The target is peptide deformylase from Mycoplasmatota.

Target sequence: MLLMKDIIQDGHPTLRLRAKEVDLPLSEENLNTLREMMNYIENSQNDDLVEEYDLRPSVGLAAPQINLSLKMFCMKTLDENFETMHQYAVVNPKIVSYSEAQTYLPGGEGCLSVDEDTTGIVLRSKWIRVKAHFVDLKTGFIEFKEMKIKGYPAIVFQHEYDHLLGVMFTDKIEESKPDVNAIEFKIYEDELDEE

Starting nanobody, numbered sequentially along the chain: QVKLQESGGGLVQPGGSLRLSCASSVPSDLILYSGWYRQAPGKQRELVAGINFRGITNYADSVKGRFTISRDDAKNTVFLQMNSLTTEDTAVYYCNAFVLLDMVPRDYWGQGTQVTVSS

The two are predicted to dock like this:
């Protein structure tokens, strides 16, 4: 079970390497690593486990952040409307197209490998097209495919993708507000206990 | 971790006023939405008032014109001014914040503060 102690912090040299391609077919070891990474993300979204194990909540985790210089990462989040689940175990990704249109998260970005509070925003492409091997973690089935990702999930994908290139969000902080719209999350007016 | 701390509850007579405060352990620029909810004994928790990061507010019909939500971003604090209180306003009041921390949007809740309106 991955814990916060297993997450390396900014300043660690592995975070600045260009990660290696993952050998295919995917080894059992690397498949199990992806399962452990996704398990951290899922545990970090469970309030009881966050409290019990002192986890930081997360929607993404890249292999370099656990001191493995490999081109793989996991993410799991609903989109900004809380309608579509984006859950990916990603191997050897390539973003093949970036929109000219940009967006950002209104509170800026953060990650498990940066403990300091940061200020400022990070501009990301509003949508991306990616080619990657996507892994079904239950079965181990791997499918090479292209997909278009937009909005908040696209920001998460770009953030995790950057880790594979040795790039941290802190490299991309903008102090001045650009003339683009931030991601807008759906605002809840009523309690969710009726669901 | 995000921590929300309510204060300002207490005992007040009908027609009186109280001001609730909710202090946040995170800067207000990480808070996308703040709200006050209340729960009376034997009833479901209900929204009282909310305010988003742009300052747009919403109110339950039962409190419109009597309650005002506001925020002080420099103090990371959200307030609920409650005027013309009635016994129907007796409840535990909970602070809520929808916080985007580490790119993760989550609701956080305070422990609650008791408001009792009685003569």
């Amino acid at each position: 079970m991955l814990l916060m102690k297993d997450i390396i912090q900014d300043g660690h040299p592995t975070l600045r390497l260009r990660a290696k391609e993952v050998d295919l077919p995917l080894s059992e070891e690397n498949l199990n690593t992806l399962r452990e990474m996704m398990n951290y993300i899922e545990n970090s979204q469970n309030d009881d486990l966050v409290e019990e194990y002192d986890l930081r909540p997360s929607v993404g985790l890249a292999a370099p952040q656990i001191n493995l210089s490999l081109k793989m990462f996991c993410m799991k989040t609903l989109d900004e409307n809380f309608e579509t689940m984006h859950q990916y175990a990603v191997v050897n990704p390539k973003i093949v197209s970036y929109s000219e249109a940009q967006t950002y998260l209104p509170g800026g970005e953060g990650c498990l490998s940066v403990d300091e509070d940061t200020t400022g925003i990070v501009l990301r492409s509003k949508w991306i097209r990616v080619k990657a091997h996507f892994v079904d973690l239950k079965t181990g089935f791997i499918e090479f495919k292209e997909m278009k990702i937009k909005g908040y999930p696209a920001i998460v994908f770009q953030h995790e993708y950057d880790h594979l290139l040795g790039v941290m969000f802190t490299d991309k902080i903008e102090e001045s507000k650009p003339d683009v719209n931030a991601i807008e999350f759906k605002i809840y007016e009523d309690e969710l206990d009726e669901e | 971790q995000v921590k929300l701390q309510e204060s300002g509850g207490g005992l007040v007579q009908p027609g009186g006023s109280l001001r609730l405060s909710c202090a946040s352990s995170v800067p207000s620029d990480l808070i996308l939405y703040s709200g006050w909810y209340r729960q009376a004994p034997g009833k479901q928790r209900e929204l009282v008032a909310g305010i988003n990061f742009r300052g747009i507010t919403n109110y339950a019909d039962s409190v419109k014109g009597r309650f005002t939500i506001s925020r002080d971003d420099a103090k990371n604090t959200v307030f609920l001014q409650m005027n013309s209180l009635t016994t129907e306003d007796t409840a535990v009041y909970y602070c809520n914040a929808f916080v985007l921390l580490d790119m993760v949007p989550r609701d956080y809740w305070g422990q609650g503060t008791q408001v009792t309106v009685s003569s």

Every structure here is a prediction, and every outcome is inferred from those predictions rather than measured.

## Mutant 1: P105D

With P105D in CDR3, predicted affinity decreases sharply. The binder's Pro105 rests against target Tyr152 and Phe185, while the mutant yields no reliable bound structure. A carboxylate probably suits this aromatic surface poorly, and the loop may also miss proline's rigidity.

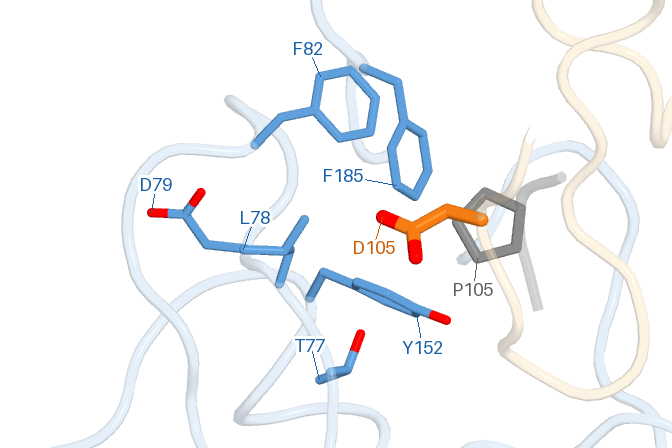
P105D near target Tyr152 and Phe185, with the old side chain in gray, the new one in orange and target residues in blue. The close-ups each come from a single predicted structure, whose polar contacts are dashed; the text counts only contacts that most of the models share.

## Mutant 2: L30I and L100F

Combining L30I in CDR1 with L100F in CDR3 underperforms in silico against the parent sequence, meaning the best design so far. Ile30 touches target Gly107, as leucine does. Phe100 keeps target Leu105, Pro106 and Phe185 and adds Tyr152, but binder Tyr33 leaves target Ile187. The larger ring may nudge the binder out of place, though either replacement could be responsible.

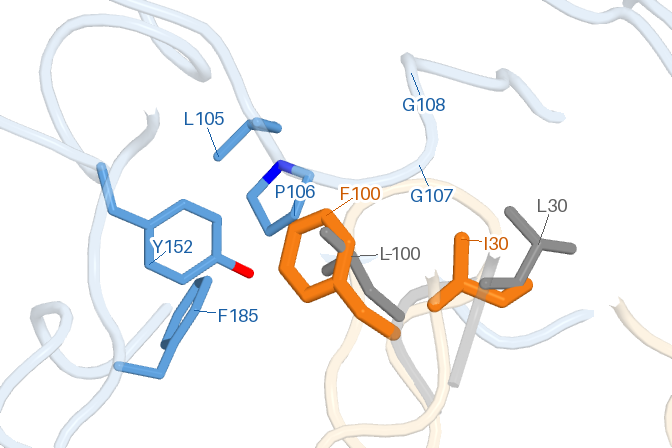
L30I and L100F with target Leu105, Pro106, Gly107, Tyr152 and Phe185.

## Mutant 3: R106G

R106G in CDR3 leaves predicted affinity about level. The binder's Arg106 forms a salt bridge with target Asp47 and lies against Pro57, whereas glycine holds no lasting contact. The pose shifts, and binder Leu100 loses target Pro106. The salt bridge appears dispensable, and the parent sequence stays.

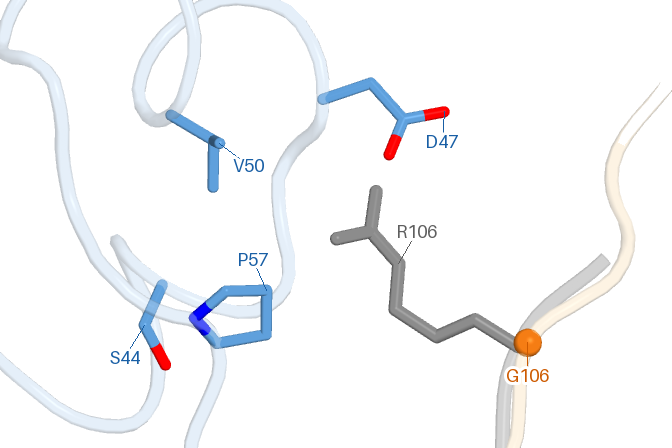
R106G beside target Asp47 and Pro57.

## Mutant 4: L100H

The CDR3 replacement L100H underperforms in silico by a wide margin. Binder Leu100 sits among target Leu105, Pro106 and Phe185, and with histidine the complex cannot be modelled with confidence. A polar ring is probably a poor match for these nonpolar neighbors.

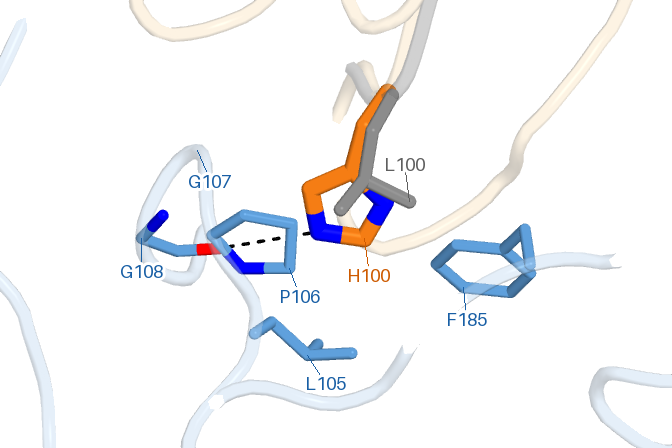
L100H among target Leu105, Pro106 and Phe185.

## Mutant 5: L30R

Predicted affinity increases with L30R in CDR1, and this mutant becomes the parent sequence. Where binder Leu30 only leans on target Gly107, arginine forms a salt bridge with Asp117 and a hydrogen bond to the Thr118 backbone. A long hydrogen-bond donor seems to suit this polar loop better than a hydrocarbon does.

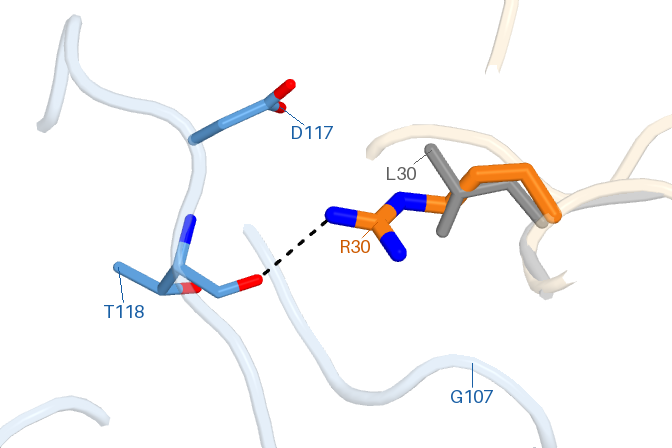
L30R with target Gly107, Asp117 and Thr118.

## Mutant 6: Y33M and D102H

Together, Y33M in CDR1 and D102H in CDR3 underperform the new parent sequence in silico. Binder residue 33 keeps target Ile187 but trades Tyr188 for Leu192. His102 still touches target Gly110 but lacks the aspartate's salt bridge to Arg56. The cost cannot be assigned to either replacement alone.

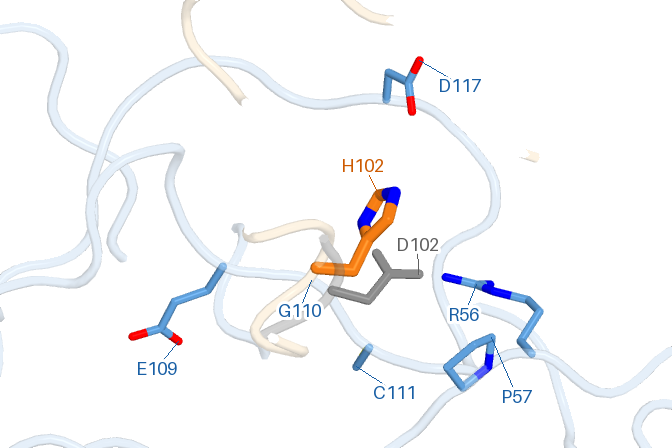
D102H near target Arg56 and Gly110.

## Mutant 7: V104N

For V104N in CDR3, predicted affinity decreases. The binder's Val104 fits against the target loop formed by Pro57, Ser58 and Val59, and asparagine loses Ser58. Its amide gains no hydrogen bond to the target, so it likely pays for shedding water with little in return.

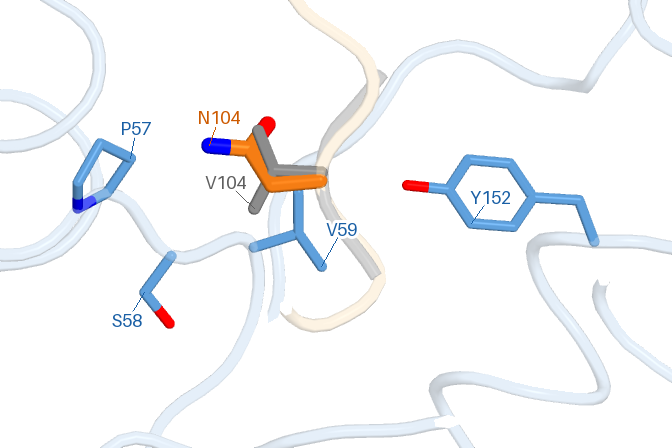
V104N against target Pro57, Ser58 and Val59.

## Mutant 8: P27K and L100Y

Pairing P27K in CDR1 with L100Y in CDR3 brings a large decrease in predicted affinity. No dependable pose emerges. In the parent sequence, Pro27 only grazes target Asp117, while Leu100 is lodged against Leu105, Pro106 and Phe185. Tyrosine is the likelier cause, given the results with other rings at position 100, but P27K is not tested separately.

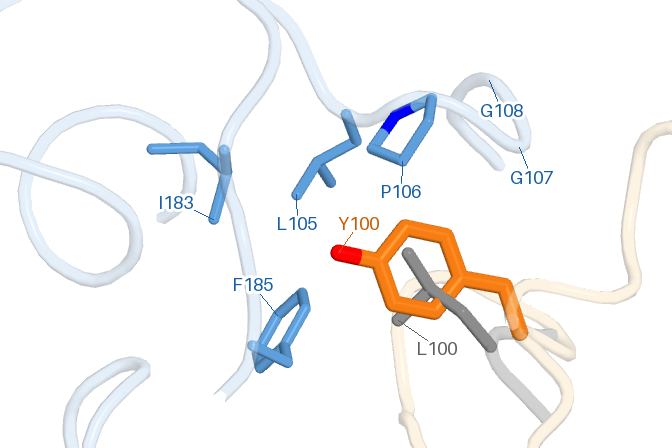
L100Y among target Leu105, Pro106 and Phe185.

## Mutant 9: D102Y

D102Y in CDR3 performs on a par with the parent sequence in silico and is not kept. Tyrosine swaps the salt bridge to target Arg56 for a hydrogen bond and lies against Arg56, Pro57 and Gly110, while binder Leu100 loses target Pro106. Broader packing may compensate for the missing charge.

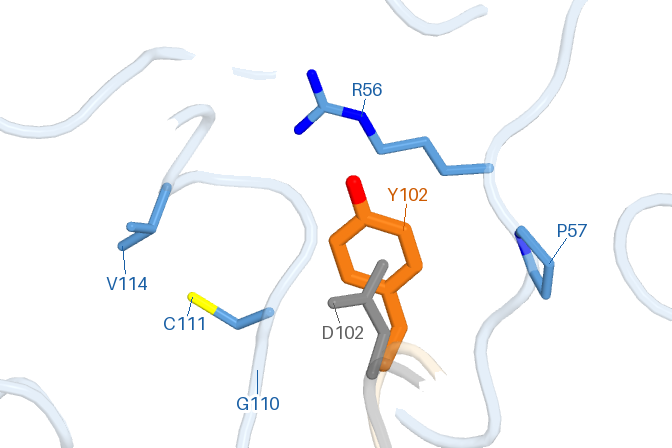
D102Y with target Arg56, Pro57 and Gly110.

## Mutant 10: D29N and D102L

The mutant carrying D29N in CDR1 and D102L in CDR3 outperforms in silico, so both replacements carry forward. Binder Asn29 brushes target Thr118 and Thr119 as well as Gly107. Leu102 gives up the salt bridge but nestles against target Arg56, Pro57, Gly110 and Cys111. Binder Leu101 gains target Pro57, and Leu100 loses Pro106. The benefit could come from nonpolar packing, from removing negative charge near target Asp117, or from both.

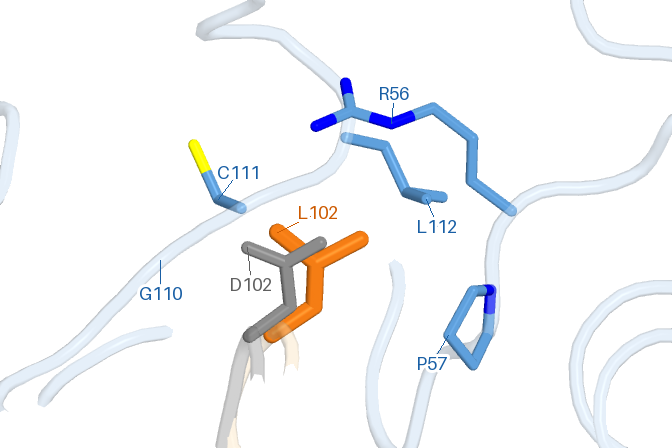
D102L with target Arg56, Pro57, Gly110 and Cys111.

## Mutant 11: L102Y

Predicted affinity holds steady with L102Y in CDR3, and leucine stays. Tyrosine keeps target Arg56, Pro57 and Cys111, drops Gly110 and hydrogen-bonds to Arg56. Binder Arg30 gains a hydrogen bond to the target's Glu109 backbone, while Leu101 loses Pro57. Since tyrosine roughly matches both aspartate and leucine here, D29N may account for some of the previous gain.

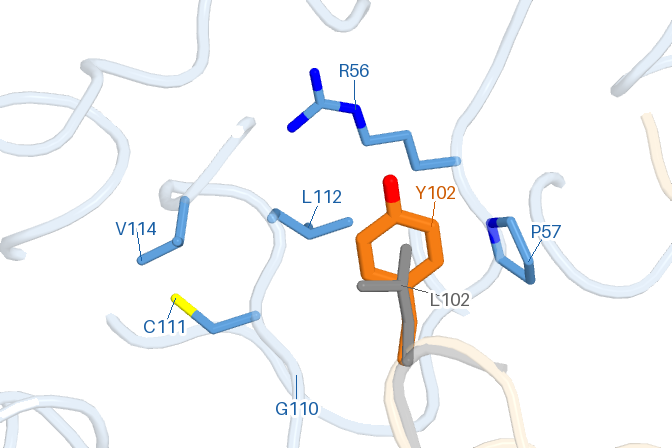
L102Y with target Arg56, Pro57, Gly110 and Cys111.

## Mutant 12: F98G and V104N

Two CDR3 replacements, F98G and V104N, jointly decrease predicted affinity. Glycine forfeits the packing of binder Phe98 against target Phe82, Phe185 and Ile187, and Asn104 retains only Val59. Binder Leu100 also loses target Phe185. New contacts from binder Tyr37 to the target's Tyr188 backbone and from Phe53 to Ala182 apparently fail to compensate. With V104N already unfavorable alone, the share due to F98G is unclear.

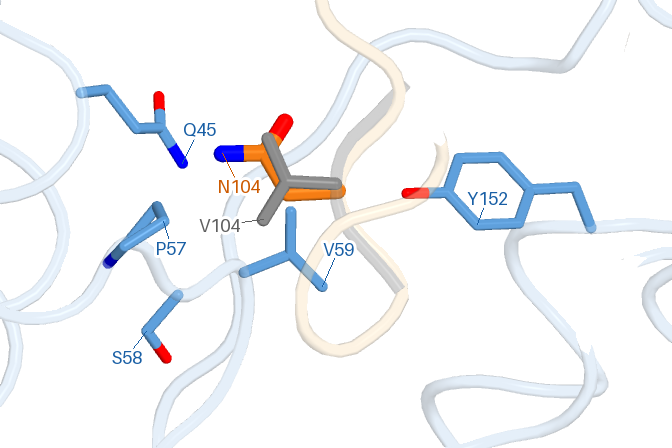
V104N near target Pro57, Ser58 and Val59.

## Mutant 13: V104N

Applied alone to the current parent sequence, V104N underperforms in silico. This time asparagine keeps target Ser58 and Val59 but loses Pro57, as does binder Leu101. The lost contact varies between backgrounds while the penalty persists, suggesting that this loop prefers a compact nonpolar partner.

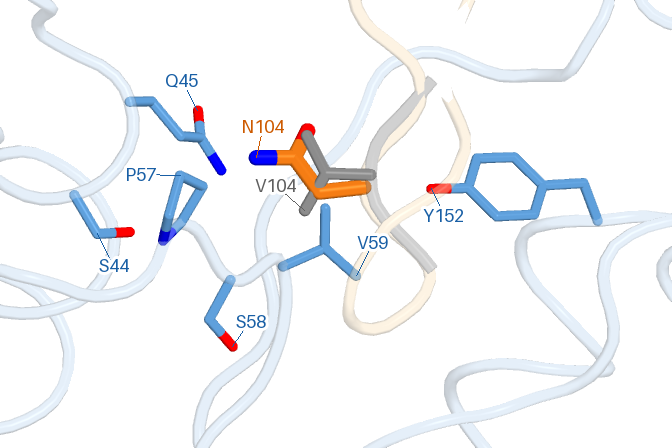
V104N beside target Pro57, Ser58 and Val59.

## Mutant 14: L32V and Y33F

With L32V and Y33F in CDR1, predicted affinity increases, and both enter the parent sequence. Binder Val32 keeps target Pro106 but loses Phe185, and Phe33 holds Ile187 as tyrosine does, so local contacts do not explain the gain.

Elsewhere, binder Asn29 hydrogen-bonds to the target's Thr118 backbone, Arg54 hydrogen-bonds to Tyr104, and Phe53 meets Ala182. Binder Leu101 and Met103 lose target Pro57 and Ile155, respectively. The smaller side chains may let CDR1 and CDR2 settle differently, though neither replacement can be credited alone.

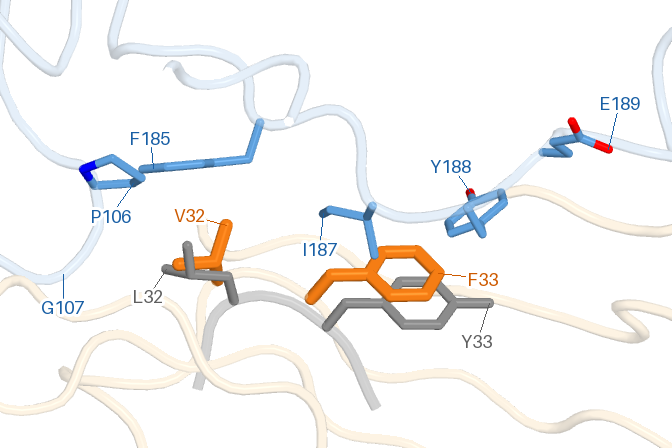
L32V and Y33F with target Pro106, Phe185 and Ile187.

## Mutant 15: R30K

R30K in CDR1 makes little difference to predicted affinity, and arginine is retained. Lysine preserves the hydrogen bonds to the target's Gly107 and Thr118 backbones, but loses the Asp117 salt bridge and the additional bond to Thr118. Binder Asn29 also loses its hydrogen bond. Reaching the target backbone may therefore matter more than the salt bridge.

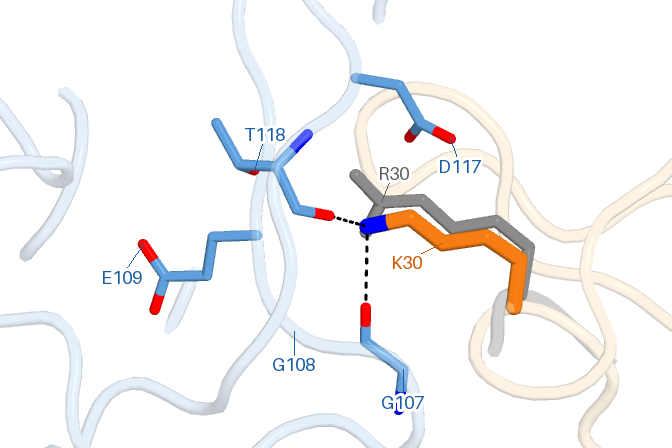
R30K with target Gly107, Asp117 and Thr118.

## Mutant 16: L102Y and P105V

In CDR3, L102Y with P105V underperforms in silico. Tyr102 touches only target Arg56, and Val105 keeps Phe185 but loses Phe82 and Tyr152. Binder Asn29, Arg30 and Arg54 each lose a hydrogen bond, while Val32 gains target Phe185, Met103 regains Ile155 and Arg54 forms a salt bridge with Glu184. Because L102Y alone is neutral in an earlier background, losing proline is the likelier cause.

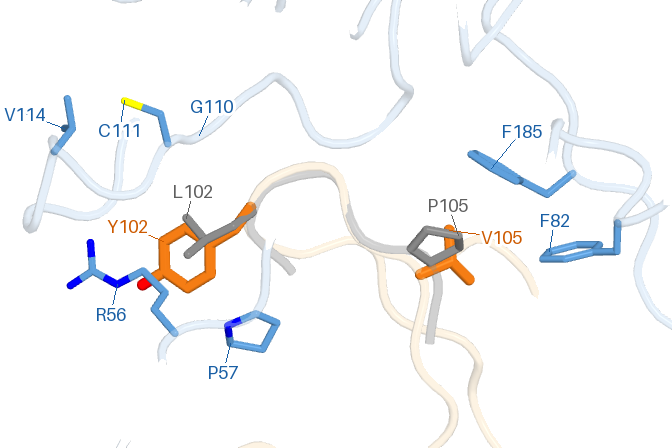
L102Y and P105V with target Arg56, Pro57, Phe82 and Phe185.

## What the predictions favor

The best design is mutant 14, carrying D29N, L30R, L32V, Y33F and D102L. It far outperforms the starting nanobody in silico, and its interface is predicted with confidence.

Final sequence: QVKLQESGGGLVQPGGSLRLSCASSVPSNRIVFSGWYRQAPGKQRELVAGINFRGITNYADSVKGRFTISRDDAKNTVFLQMNSLTTEDTAVYYCNAFVLLLMVPRDYWGQGTQVTVSS

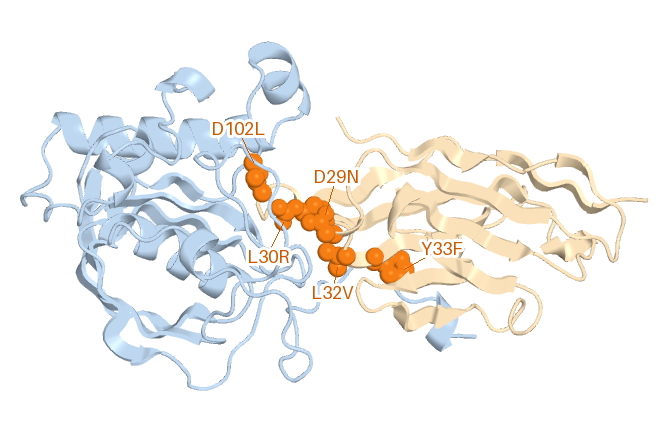
The final complex, with the target in pale blue, the binder in pale orange and side chains that differ from the start as orange spheres.

The predictions favor a largely nonpolar CDR3: leucine at 100 against target Leu105 and Phe185, valine at 104 against Pro57 to Val59, and proline at 105 against Phe82, Tyr152 and Phe185. Binder Phe98 also covers target Phe82, Phe185 and Ile187. Binder Met103, never replaced, reaches the target helix bearing Tyr152, Val156 and His159.

In CDR1, they favor arginine or lysine at 30 to hydrogen-bond with the target backbone at Gly107 and Thr118. Neutral Asn29 and the trimmed Val32 and Phe33 accompany gains, though only in combinations. Position 102 accepts aspartate, leucine or tyrosine, and the salt bridges from binder positions 30, 102 and 106 each appear individually dispensable.

The changes to avoid, by these predictions, are rings at binder position 100, asparagine at 104 and the loss of proline at 105, especially to aspartate.